# Fitting a minibinder to a YecA family protein

The surface that this binder covered is a broad stretch of helices on a YecA family protein from Gammaproteobacteria, where nonpolar patches lie among acidic side chains and a few arginines. The binder, an 83-residue minibinder, met it with four helices and the loops between them.

Target sequence: MLSPAELHGCLCGLLGGGLRGGEEALMAELEQALDISLHGSMADAVGTLRARAVESIGEGSFDFQPLLPDEELELSQRIEAMAQWCRGFLSGYAQARVKSEGQGDAVLPDSAEALRDFAAISQAAIDDDEEEDSNAAEEAYYELYEYLRVAAMNVMLDAGVGGDAPVPRSNDG

Starting binder sequence: MRRSPLTEAIAEILASGGGEDAVDRYLNPSSLSLEELEELARDLDERDIRYLERLIEYMREKGEDPEEFEEMAEYYRRRLRRR

All structures here were predicted, and every verdict on binding was computed from their interfaces rather than measured. Each design was made from, and compared with, the best one up to that point, called the working design.

## The first helix and the approach to the third

Serine in place of the binder's Ile10 was computed to be neutral. From the first helix, isoleucine had rested against the target's Leu90 and Ala94, while the smaller, polar serine reached only Leu90. The binder's Leu6 and Leu14 picked up contacts nearby, which may have offset the loss. The starting sequence remained the working design.

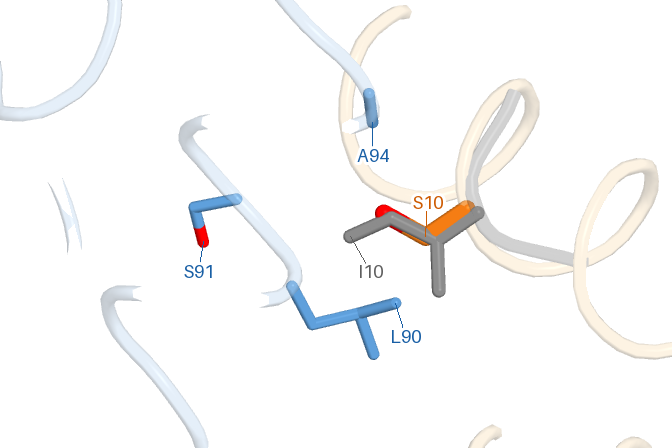
Serine in place of Ile10 near the target's Leu90, Ser91 and Ala94, with the old side chain in gray, the new one in orange and target residues in blue. Here and below, any dashes link polar atoms that lie close in one sampled model; some don't hold up in repeat predictions, and the text doesn't count them.

With isoleucine in place of Leu40, in the third helix, predicted binding stayed about the same. Leucine had fitted against the target's Ala120, Ile121 and Leu144. Isoleucine, which branches closer to the backbone, only grazed Ile121 and Leu144, so a looser fit seemed tolerable here.

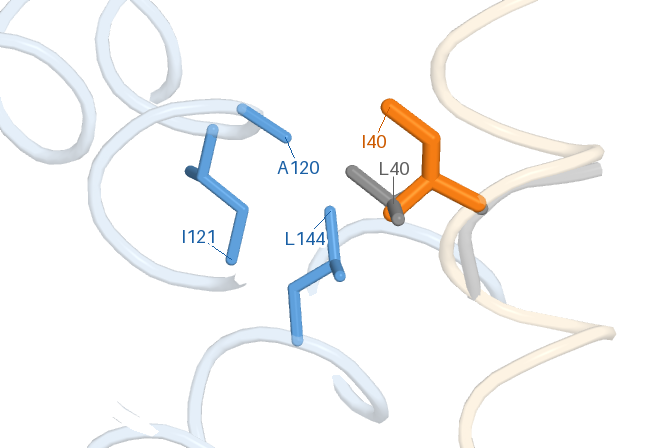
Isoleucine in place of Leu40, with the target's Ala120, Ile121 and Leu144.

Methionine in place of Leu32 was predicted to leave the stability of the complex unchanged. This residue, in the loop before the third helix, stayed against the target's Ala124 but lost its backbone hydrogen bond with the target's Gln123. Leucine was retained.

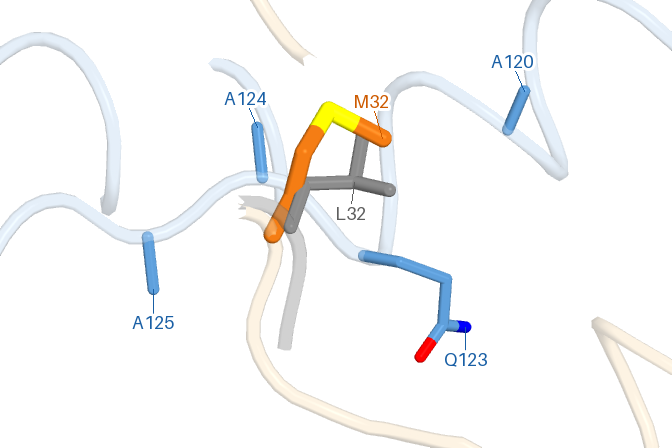
Methionine in place of Leu32, beside the target's Gln123 and Ala124.

## Around the edges of the interface

Arginine in place of Glu68, in the fourth helix, was predicted to destabilize the complex severely. Glutamate had formed a salt bridge with the target's Arg149, and the change put a positive charge opposite another. Repulsion is a likely explanation, though the altered binder could not be placed reliably enough to read its contacts. The change was discarded.

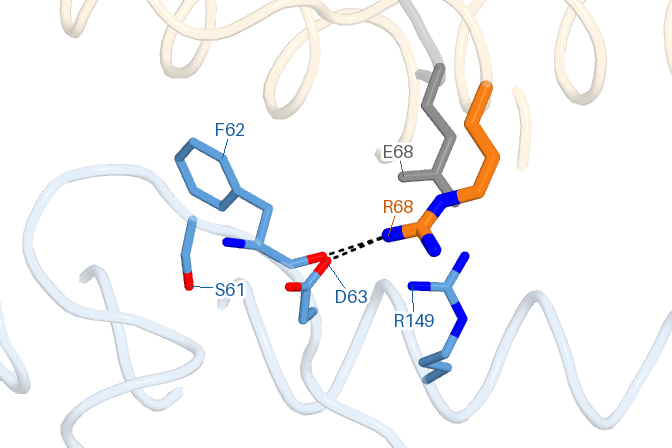
Arginine in place of Glu68, with the target's Phe62, Asp63 and Arg149.

In the second helix, phenylalanine in place of Tyr26 made little difference to predicted binding. Tyrosine had leaned on the target's Leu90, whereas the ring without its hydroxyl merely brushed Leu90 and Gln123. Close contact at this spot appeared dispensable.

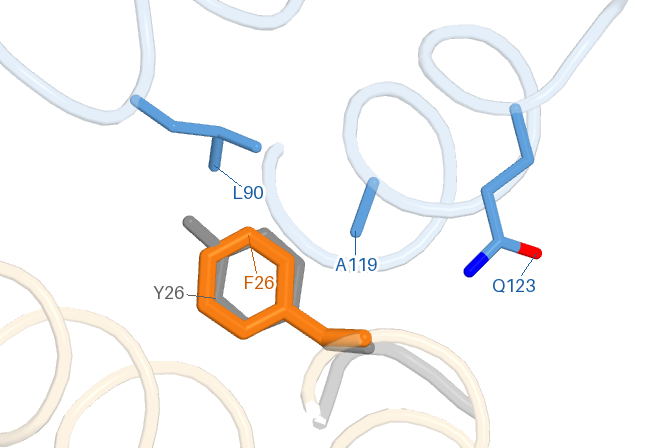
Phenylalanine in place of Tyr26, near the target's Leu90, Ala119 and Gln123.

A design with histidine in place of Lys62 was computed to be neither favorable nor unfavorable. At the end of the third helix, the long lysine had reached Val167 in the target's tail. Histidine found no lasting partner, which suggests that this contact contributed little.

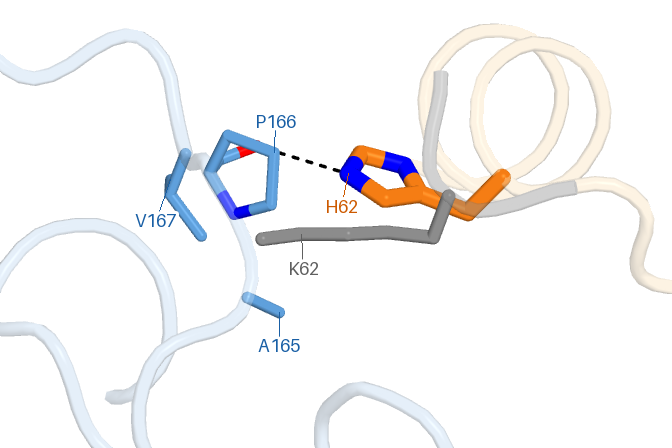
Histidine in place of Lys62, with the target's Ala165, Pro166 and Val167.

Isoleucine in place of Leu6 was also computed to be neutral. Both isomers lay against the target's Ser91, Ala94 and Gln95, so this patch opposite the first helix seemed indifferent to their branching. The working design was still the starting sequence.

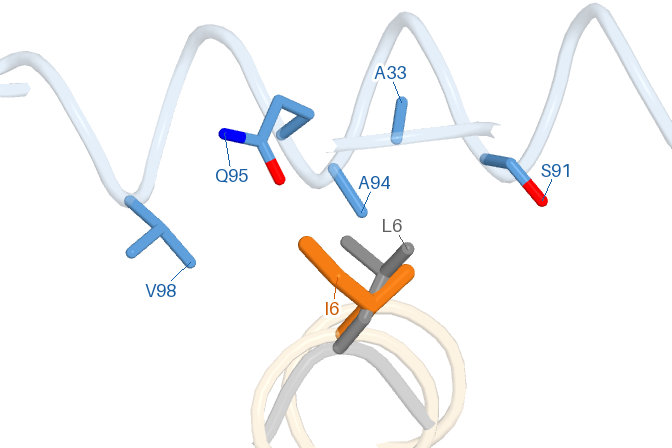
Isoleucine in place of Leu6, facing the target's Ser91, Ala94 and Gln95.

## The middle of the third helix and the loop before it

Phenylalanine in place of Tyr51 was predicted to strengthen binding. The tyrosine had sat among the target's Asp110, Ala114, Tyr147 and Ala151, hydrogen bonding to Glu113 and the backbone of Asp110. Phenylalanine gave up those bonds, kept the same packing partners and added packing against the target's Asn154, to which its backbone remained hydrogen bonded. The ring seemed to be what this partly nonpolar pocket needed, and the change entered the working design.

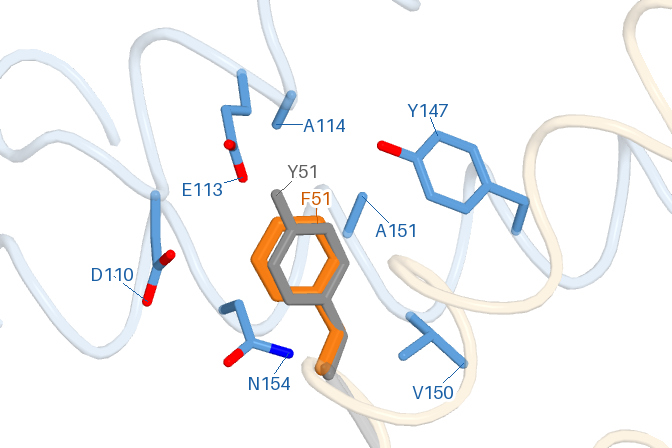
Phenylalanine in place of Tyr51, among the target's Asp110, Glu113, Ala114, Tyr147, Ala151 and Asn154.

Predicted stability held level with lysine in place of Ser31. The loop serine had scarcely reached the target's Gln123, while lysine lay against Ala125 and formed a salt bridge with Asp127. Exposed ion pairs compete with water and often yield little, which may be the case here. The change was not kept.

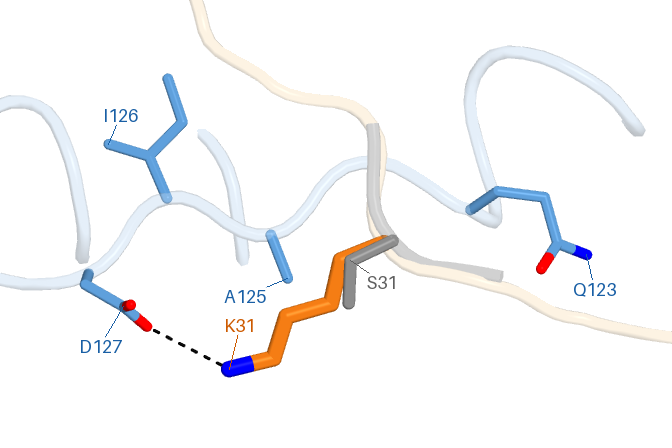
Lysine in place of Ser31, with the target's Gln123, Ala125 and Asp127.

Histidine in place of Asp48 was computed to be favorable. Aspartate, in the middle of the third helix, had touched only the target's Tyr147, whereas the histidine ring spread across Glu146, Tyr147 and Val150. The binder's fourth helix gained contacts too, including a hydrogen bond from its Tyr75 to the target's Glu143. Broader packing may have helped, as may the removal of a negative charge beside an acidic patch. His48 joined Phe51 in the working design.

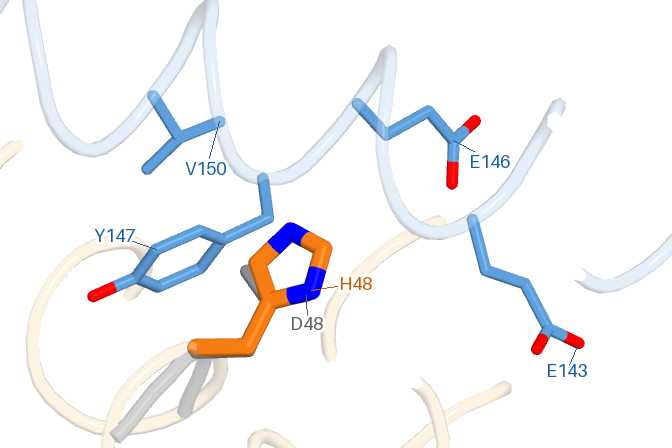
Histidine in place of Asp48, with the target's Glu143, Glu146, Tyr147 and Val150.

Putting tyrosine back in place of Phe51 left predicted binding about the same. The ring kept its neighbors, and the restored hydroxyl came with hydrogen bonds to the target's backbone at Asp110 and Ala114. With His48 present, then, either ring served, so the earlier gain cannot be read as a general penalty on the hydroxyl. Phenylalanine stayed.

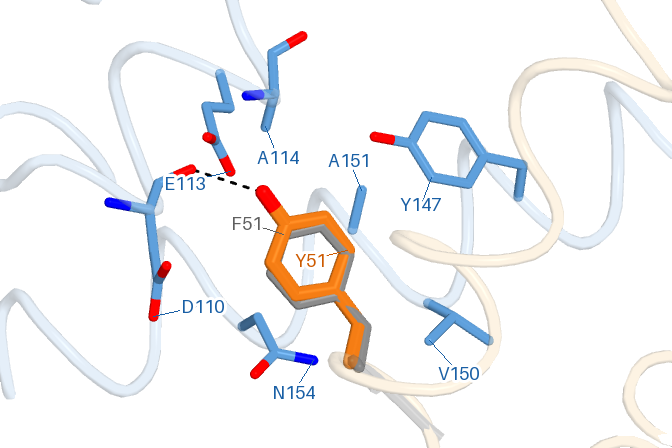
Tyrosine in place of Phe51, among the target's Asp110, Ala114, Tyr147, Ala151 and Asn154.

Serine in place of Arg50 was predicted neither to stabilize nor to destabilize the complex. Arginine had formed salt bridges with the target's Asp110 and Glu113, and the short serine made no persistent contact. The binder's Arg47 and Arg54 still faced this acidic region, perhaps making Arg50 redundant.

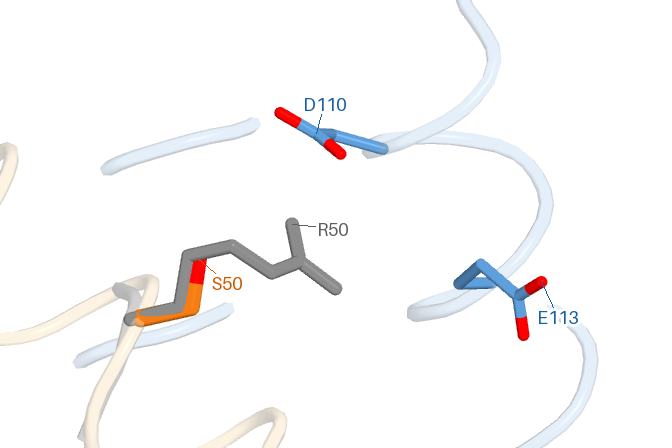
Serine in place of Arg50, opposite the target's Asp110 and Glu113.

Back in the loop, alanine in place of Ser30 was computed to be neutral. Serine had only skimmed the target's Gln123. Alanine hydrogen bonded to that residue through its backbone, an interaction that needs no particular side chain and brought no evident benefit.

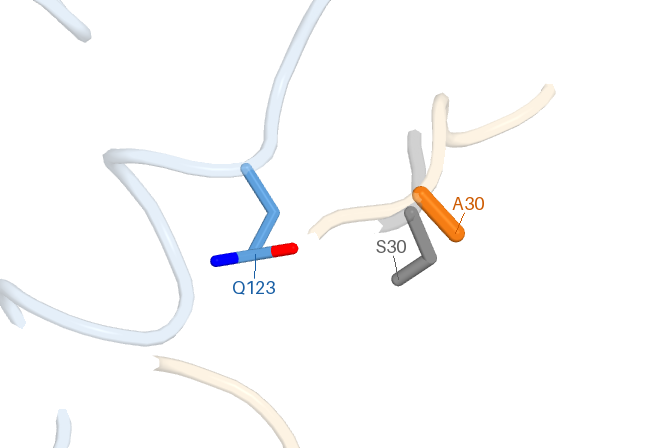
Alanine in place of Ser30, beside the target's Gln123.

Next door, alanine in place of Ser31 had no appreciable effect on predicted binding. Both small residues made only glancing contact with the target's Gln123 and Ala125, so there was probably little to lose with the hydroxyl. The working design kept both serines and Arg50.

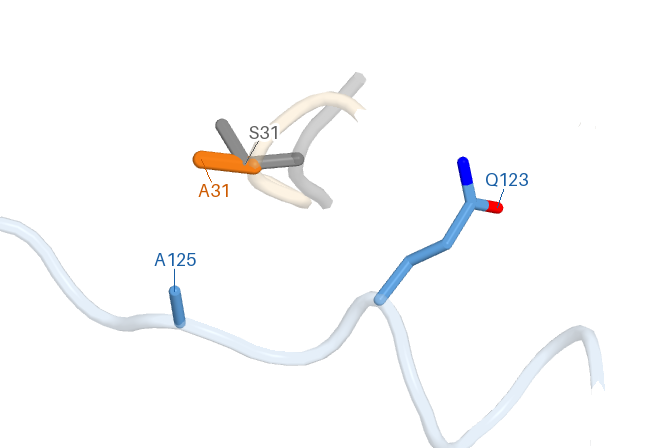
Alanine in place of Ser31, near the target's Gln123 and Ala125.

Tyrosine in place of Leu52, in the third helix, was predicted to weaken binding sharply. Leucine had made a simple nonpolar contact with the target's Val150. Tyrosine kept it and also reached the target's Glu146, forming a hydrogen bond. Around it, some contacts appeared, but the binder's His48, Leu55 and Phe69 lost their packing against the target's Glu146, Phe62 and Arg149, respectively. The larger ring may have crowded its neighbors, although the contacts do not fully explain so large a drop. Leucine stayed.

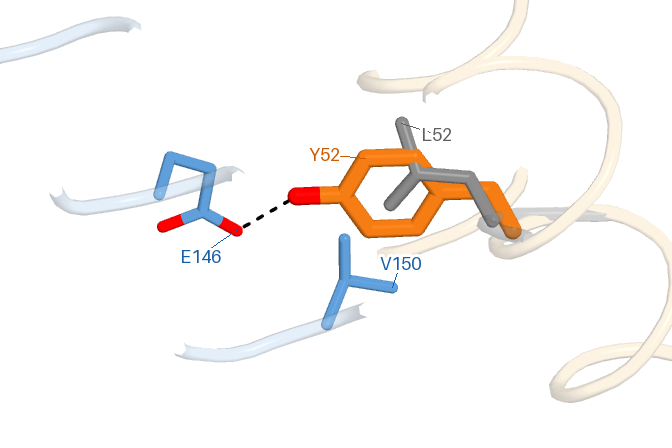
Tyrosine in place of Leu52, with the target's Glu146 and Val150.

## The loops flanking the third helix

Histidine in place of Glu64 was computed to be neutral. In the loop leading to the fourth helix, glutamate had rested on the target's Gly60, and histidine settled against Phe62 instead. One peripheral contact apparently substituted for another, and the change was not carried forward.

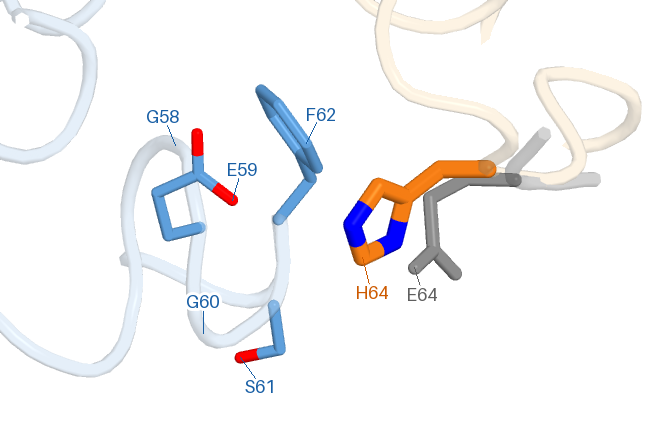
Histidine in place of Glu64, by the target's Gly60 and Phe62.

With tyrosine in place of Leu32, the complex was predicted to be about as stable as before. Tyrosine preserved leucine's contacts with the target's Gln123 and Ala124 and added hydrogen bonds to the backbone of Ala120 and Ala125. Meanwhile the binder's Leu40 lost touch with Ala120, possibly cancelling any gain. The working design was unchanged.

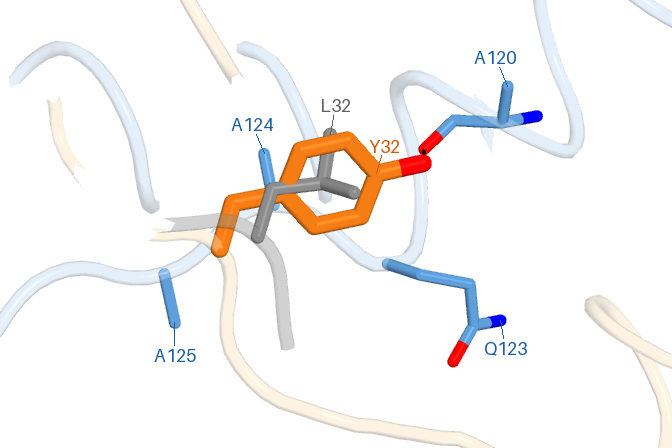
Tyrosine in place of Leu32, with the target's Ala120, Gln123, Ala124 and Ala125.

## The interface as a whole

The best design carried histidine in place of Asp48 and phenylalanine in place of Tyr51. It was predicted to bind far more strongly than the starting binder, and its interface was modelled with confidence.

Final binder sequence: MRRSPLTEAIAEILASGGGEDAVDRYLNPSSLSLEELEELARDLDERHIRFLERLIEYMREKGEDPEEFEEMAEYYRRRLRRR

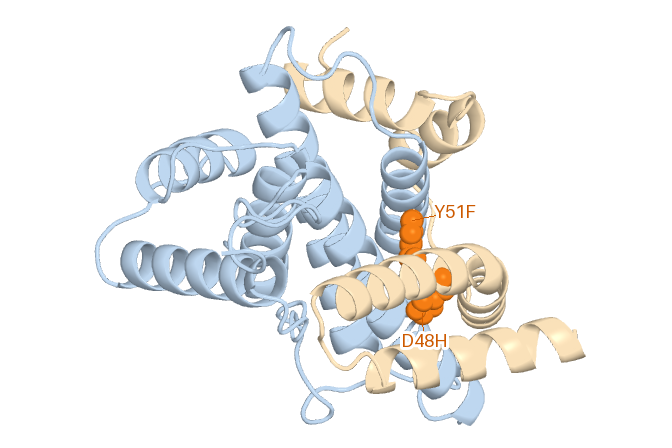
The final complex, with the target in pale blue, the binder in pale orange and the changed side chains, His48 and Phe51, as orange spheres.

The predictions favored a close fit between the middle of the binder's third helix and the target's surface around Tyr147 and Val150. That meant histidine over aspartate at binder position 48, leucine at 52 and an aromatic ring at 51, where phenylalanine and tyrosine were comparable once His48 was present. They also favored keeping glutamate at 68, opposite the target's Arg149.

The changes to avoid, by the same predictions, were a positive arginine at 68 and a bulky tyrosine at 52. The positions tested in the first two helices and the loops tolerated substitution, but extra hydrogen bonds or a salt bridge in the loop before the third helix brought no predicted gain in binding.